# A minibinder for a calponin-homology domain protein

The target was a calponin-homology (CH) domain-containing protein from Cryptophyceae.

Target sequence: MKSGESAEAAAGRTISPGAYEGQYTGSDEEVARAWISEVTGEKLEGPLQECLKSGVVLCKLVNRIKSNSILRINTGPMPFPQRENVNAFCEAARSMGVPDKDNFTTADLFDNRNFKQVLVCIFSFGRQCYFAPGWNGPCLGRPEMAKLGPSRSFGRNDSK

Starting binder sequence: PSDSDFSPEDQELLRRTARRILSDPELRAIFDFALEQPPETRRNLINFVLAEEAGQDIFNRIADADLAAARLRELVAELAAQ

Every structure here was predicted, and every effect was judged from the computed interface rather than measured.

## Binder helices 2 and 3

The first round's variant, A29R with T41V, was a keeper, predicted to bind far better than the starting design, which could not be placed reliably on the target. In binder helix 2, Arg29 lay against target Met145, Leu148 and Ser151 and hydrogen-bonded to the backbone of Gly149. In helix 3, Val41 met target Phe131 and Pro133. Arginine offers a long stem with a polar tip, and valine swaps threonine's hydroxyl for a methyl suited to nonpolar rings. Either could have helped, and both entered the parent sequence, the best design so far.

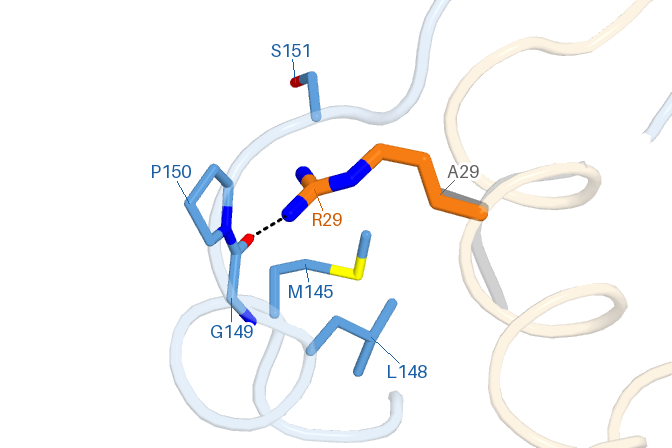
A29R near target Met145, Leu148 and Gly149, with the old binder overlaid on the new pose, the old side chain gray, the new one orange and target residues blue. In every panel, a dashed line is a polar contact in that particular model; only those that persist from model to model count as bonds in the text.

Introduced into the binder in round 2, E52Q and A65L improved the predicted affinity, and both were carried forward. Binder Glu52 had formed a salt bridge with target Arg142, whereas neutral Gln52 hydrogen-bonded to the backbone of target Ala19. Binder Phe48 and Ala51 also reached that alanine and binder Phe59 met target Asn136, although binder Leu45 left target Tyr130. Position 65, in helix 4, made no lasting contact before or after, so any contribution from it was probably indirect.

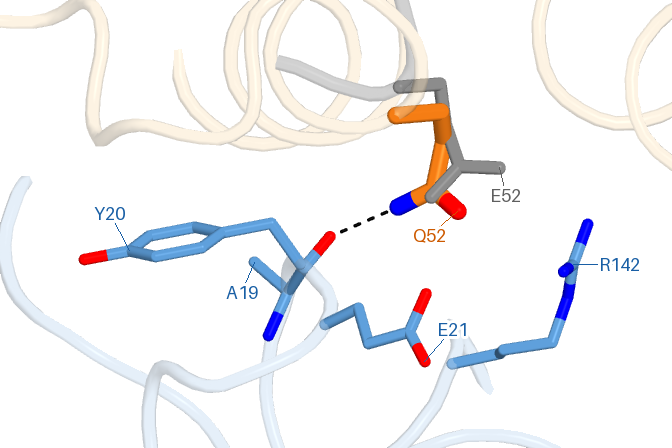
E52Q beside target Ala19, Tyr20 and Arg142.

In round 3, the F33Y and N44R variant was predicted to be a far worse binder than the parent sequence. Binder Tyr33 kept the phenylalanine's contacts with target Phe131 and Leu148 and added Met145. Binder Arg44, like the asparagine, touched target Tyr130 and bonded to the backbone of Trp135. However, the binder shifted, and its Glu26, Arg29 and Glu36 lost target Met145, Leu148 and Arg152, respectively. One or both larger side chains may have fitted only at the expense of contacts elsewhere.

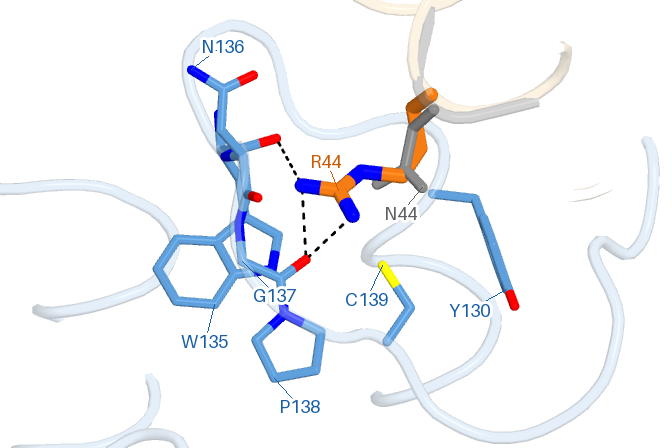
N44R near target Tyr130 and Trp135, with the old binder overlaid on the new pose.

## Helix 3 and its neighbouring loops

The V49I and F59Y variant of round 4 was dropped, as it was expected to bind worse. Binder position 49 made no persistent contact with either side chain. In the loop after helix 3, Phe59 had rested on target Asn136, while Tyr59, with its added hydroxyl, lay on Gly137. New hydrogen bonds reached the backbones of target Gly18 and Tyr20, but binder Phe48 and Ala51 left target Ala19, perhaps a poor exchange.

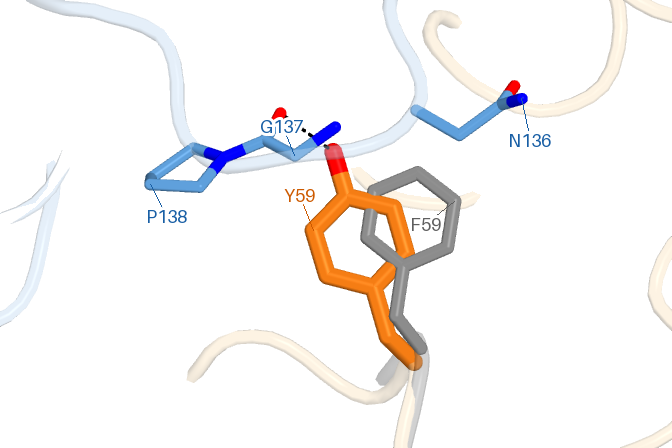
F59Y near target Asn136 and Gly137, with the old binder overlaid on the new pose.

Introduced in round 5, Q37R and Q52E severely compromised the predicted affinity. The binder no longer had a reliable placement. Its Gln37 had made no stable contact, while its Gln52 had bonded to the backbone of target Ala19, and glutamate lacks glutamine's hydrogen-bond donor. Yet Glu52 had been compatible with a defined complex in round 1, so its return was not a complete explanation.

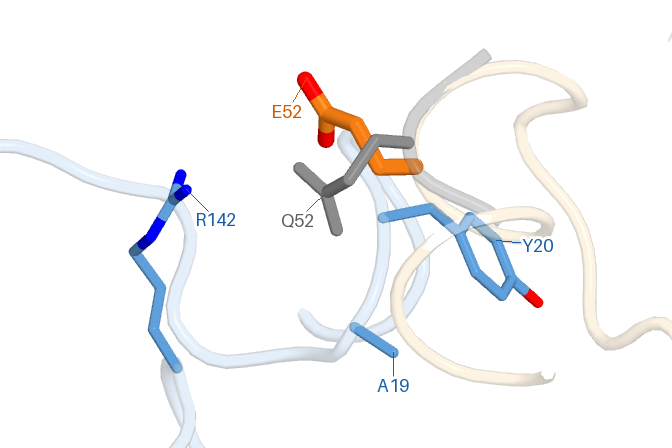
Q52E near target Ala19 and Arg142, with the variant overlaid on the earlier pose.

Round 6's variant, G55M with Q56L, was modelled as a much poorer binder than the parent sequence. Binder Gly55 and Gln56 had only grazed target Tyr20, and neither hydrophobic replacement found a lasting partner. The binder moved, gaining contacts at target Asn136 and Gly137 while its Phe48 and Ala51 lost target Ala19. Glycine permits backbone angles that other residues resist, so the loop's shape may have suffered.

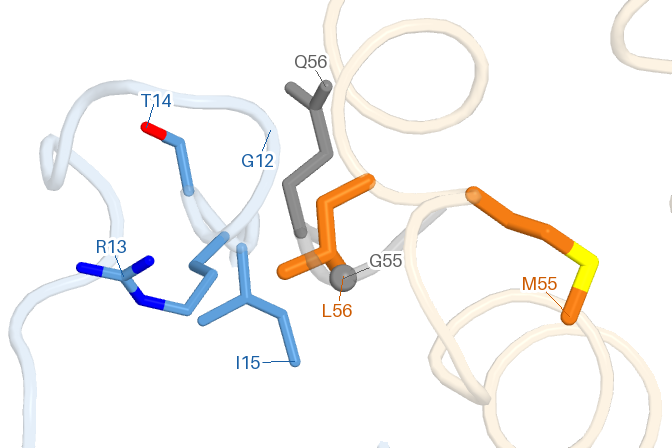
G55M and Q56L with target Gly12 to Ile15, the old binder overlaid on the new pose.

The E40H and F48W variant of round 7 was discarded, with far weaker predicted binding. Binder His40 stayed against target Pro133 but lost the backbone-to-backbone hydrogen bond that Glu40 had made with target Gly134. Binder Trp48 retained target Tyr130, Arg142 and Pro143 but not Ala19. The pose changed, and binder Arg29 lost its bond to target Gly149. The larger ring may have been too bulky here, though its effect was not isolated.

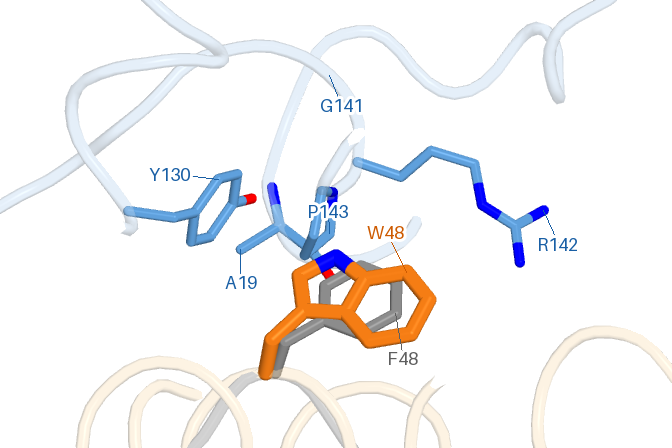
F48W among target Ala19, Tyr130, Arg142 and Pro143, with the old binder overlaid on the new pose.

Placed in the binder in round 8, E36Q and Q56R sharply reduced the computed affinity. Binder Glu36 had formed a salt bridge with target Arg152, whereas uncharged Gln36 only brushed Arg156. Binder position 56 traded a faint contact with target Tyr20 for one with Gly22. As the binder shifted, its Glu26 lost a salt bridge with target Arg142, and both its Glu26 and Arg29 left target Met145. Both replacements made the binder more positive, which may have suited this arginine-rich surface poorly.

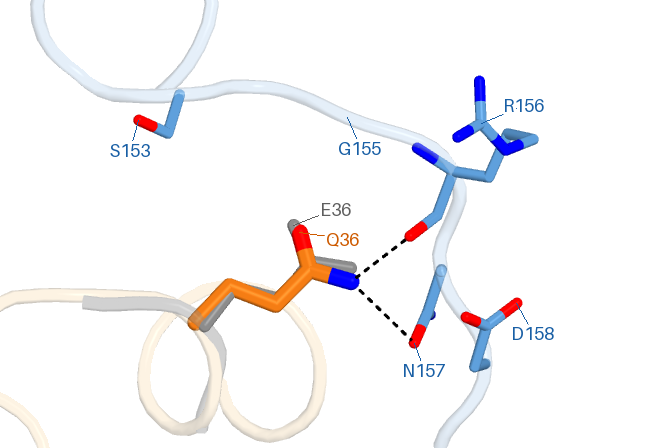
E36Q near target Ser153 and Arg156, with the old binder overlaid on the new pose.

## Helix 2 and the loop beside target Tyr20

In round 9, the F33K and Q52E variant was predicted to bind far less well than the parent sequence. No dependable arrangement of the complex emerged. Binder Phe33 had sat against target Phe131 and Leu148, a nonpolar patch unlikely to welcome lysine's charge. However, binder Gln52, the partner of target Ala19, was also replaced, as in round 5, so the lysine could not be blamed alone.

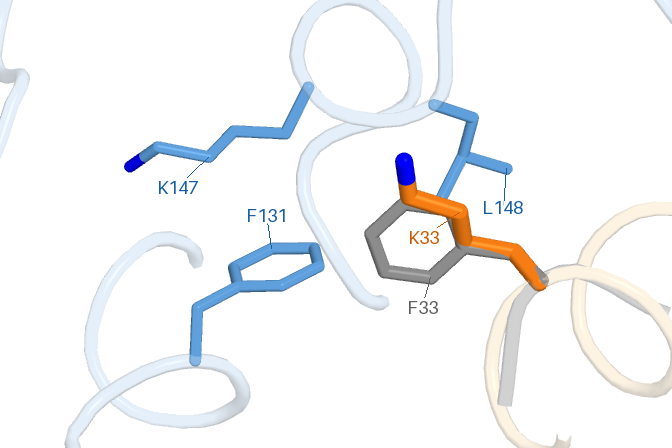
F33K near target Phe131, Lys147 and Leu148, with the variant overlaid on the earlier pose.

Round 10's E26L and A80Y variant was dropped, its modelled binding far worse. Its position on the target was also uncertain. Binder Glu26 had paired with target Arg142 and leaned on Met145, and leucine could offer nonpolar contact but no charge. Binder Ala80, in helix 4, had no regular partner on the target, making the missing salt bridge the likelier, though unproven, cause.

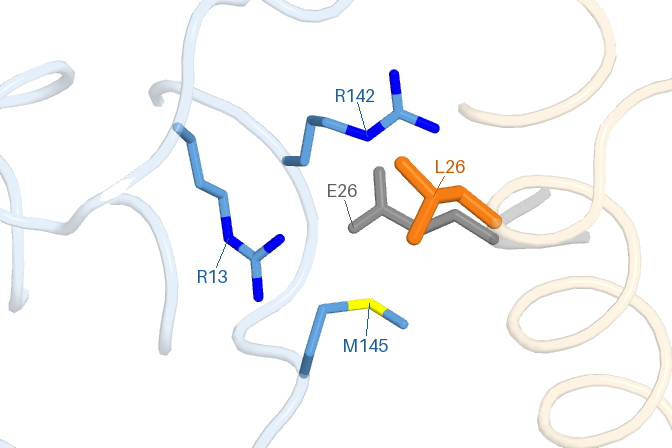
E26L near target Arg13, Arg142 and Met145, with the variant overlaid on the earlier pose.

Introduced in round 11, D57N and N60D improved the predicted affinity, and both joined the parent sequence. Together they moved a negative charge along the binder's loop. Asn57 skimmed target Tyr20 just as the aspartate had, and position 60 had no steady partner either way. Elsewhere, binder Asn44 gained a hydrogen bond to the backbone of target Gly137, while binder Glu36 lost its salt bridge with target Arg152, which was evidently dispensable. The local contacts did not explain the gain.

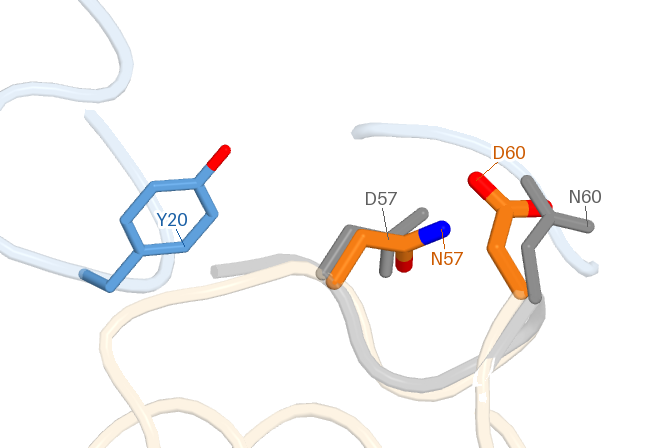
D57N and N60D shown with target Tyr20.

The F33V and A80E variant of round 12 was predicted to be about as good a binder as the parent sequence, which stayed unchanged. Binder Val33 kept target Leu148 and exchanged Phe131 for Met145, while position 80 remained without a stable contact. Binder Glu26 lost target Met145 and binder Arg29 lost target Leu148, at no apparent net cost. Alongside the tyrosine and lysine variants, this suggested that nonpolar character mattered more at position 33 than an aromatic ring.

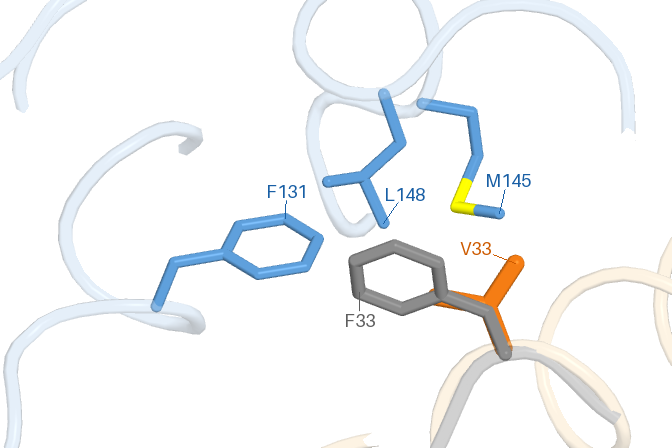
F33V near target Phe131, Met145 and Leu148, with the old binder overlaid on the new pose.

In round 13, the L27I and D32H variant was rejected, being expected to bind far worse. Binder Ile27 gained a slight touch on target Arg142, and His32 lost the aspartate's slight touch on target Ser153. Farther away, binder Arg20 came close to the like charge of target Arg142, and binder Glu40 and Asn44 lost their hydrogen bonds to target Gly134 and Gly137. These indirect changes seemed likelier causes than the marginal local ones.

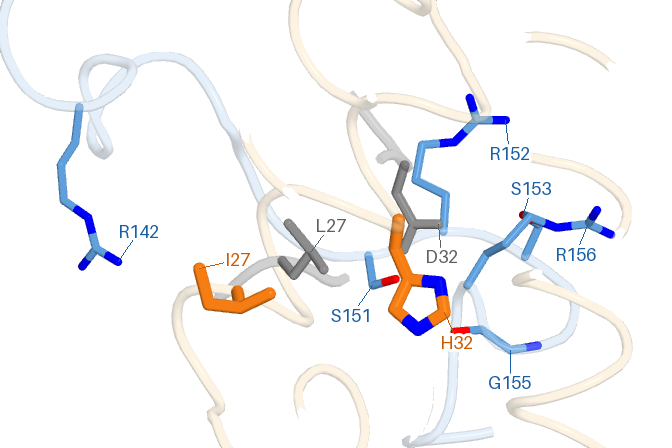
L27I and D32H with target Arg142, Arg152 and Ser153.

## Around target Asn136, Ala19 and Met145

Built into the binder in round 14, F59R and A81E greatly weakened the computed affinity. Binder Arg59 preserved the phenylalanine's contact with target Asn136 and added a hydrogen bond to its backbone, while position 81 had no lasting contact in either form. Despite gains at target Tyr130, the bonds to target Gly134 and Gly137 disappeared again, and binder Arg29 left target Leu148. The new hydrogen bonds apparently did not repay those losses.

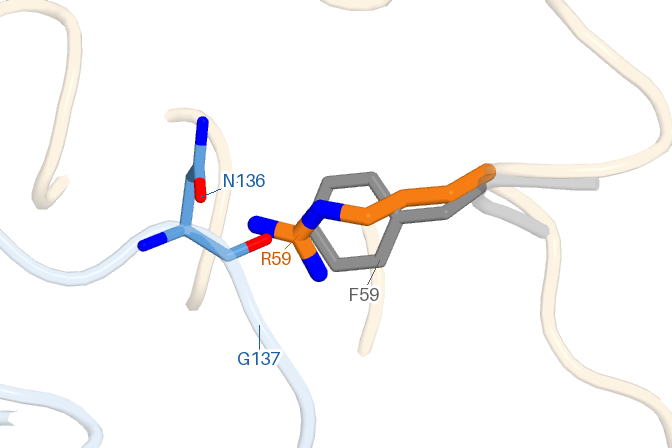
F59R beside target Asn136 and Gly137, with the old binder overlaid on the new pose.

Round 15's variant, A51L with Q52D, was a far worse predicted binder than the parent sequence. Binder Ala51 had nestled against target Ala19 and Tyr20, but Leu51 kept only the tyrosine. Binder Asp52 still bonded to the backbone of target Ala19 and also touched Gly18, while binder Asn44 lost target Gly137. Extra bulk or negative charge may have been unwelcome, although these modest contact changes hardly explained so large a drop.

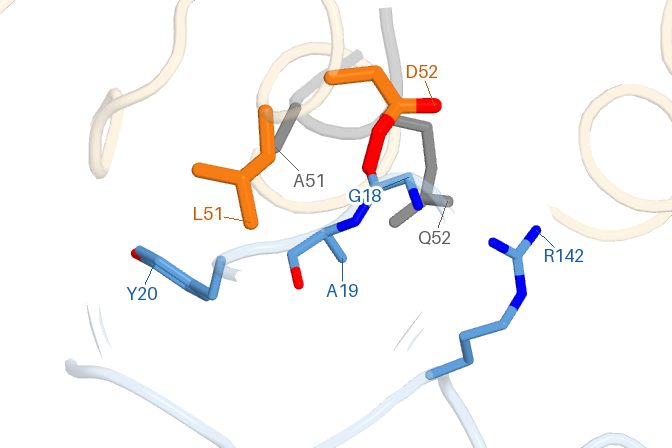
A51L and Q52D beside target Gly18, Ala19 and Tyr20.

The P25N and F59T variant of round 16 was set aside, as it was predicted to bind worse. Neither residue at binder position 25 engaged the target consistently, and Thr59 lost the phenylalanine's contact with target Asn136, perhaps for lack of reach. Binder Asn44 gained bonds to the backbones of target Tyr130 and Ala132 but lost Gly137, and binder Glu40 lost its bond to target Gly134.

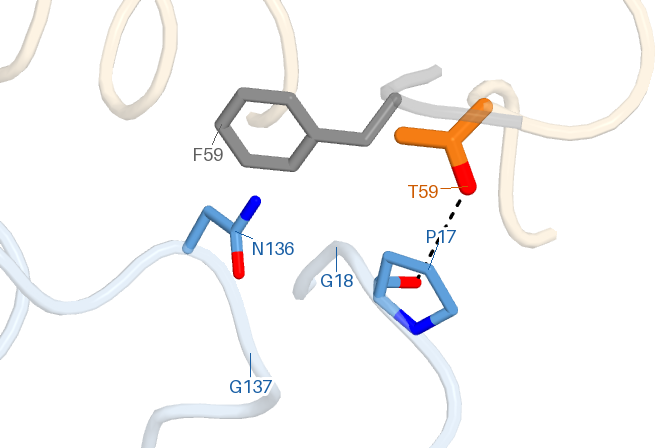
F59T with target Pro17, Gly18, Asn136 and Gly137.

Introduced in round 17, R29S and A51L severely compromised the modelled affinity. Binder Arg29 had lain along target Met145 and Leu148 and bonded to Gly149, whereas short Ser29 scarcely reached the methionine. The binder moved, carrying its position 51 from target Ala19 and Tyr20 to Gly22 and Gln23, and its Glu40 away from target Pro133 and Gly134. Losing arginine's reach plausibly hurt, but A51L had also accompanied a large drop in round 15.

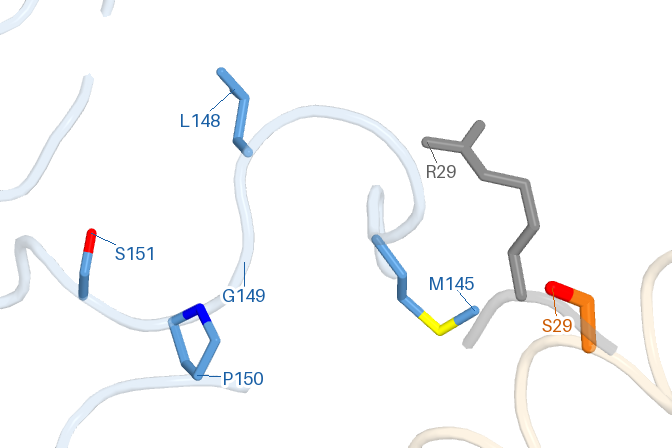
R29S near target Met145, Leu148 and Gly149.

## The interface as a whole

The best design was the parent sequence established in round 11, carrying A29R, T41V, E52Q, D57N, N60D and A65L. Its interface was modelled with confidence, and it was predicted to bind far better than the starting design.

Final binder sequence: PSDSDFSPEDQELLRRTARRILSDPELRRIFDFALEQPPEVRRNLINFVLAQEAGQNIFDRIADLDLAAARLRELVAELAAQ

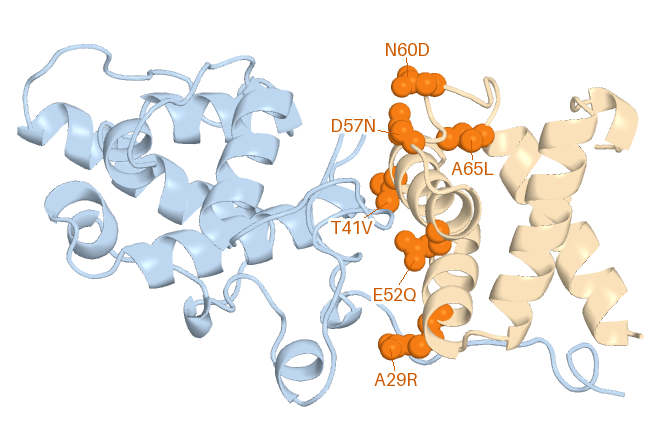
The final complex, with the target pale blue, the binder pale orange and side chains that differ from the start as orange spheres.

Because replacements came in pairs, preferences at single positions remained inferences. In binder helix 2, the predictions favored an acidic Glu26 opposite target Arg142, a long Arg29 reaching the backbone of target Gly149, and nonpolar residues at 30 and 33 against target Phe131, Pro143, Met145 and Leu148. Either phenylalanine or valine served at 33.

In helix 3, they favored hydrophobic Val41, Leu45 and Phe48 over the target's Tyr130, Phe131, Pro133 and Pro143, with binder Glu40 and Asn44 bonding to the target backbone at Gly134, Trp135 and Gly137. A small Ala51 and neutral Gln52 on the binder suited the region of target Ala19, and binder Phe59 suited target Asn136.

The predictions argued against removing the charge at binder position 26, shortening 29, making 33 polar, enlarging 44, 48 or 51, putting an acid at 52, or replacing Gly55 or Phe59. Overall, they favored holding both helices and the loop against the target together over gaining a local contact that disturbed the rest.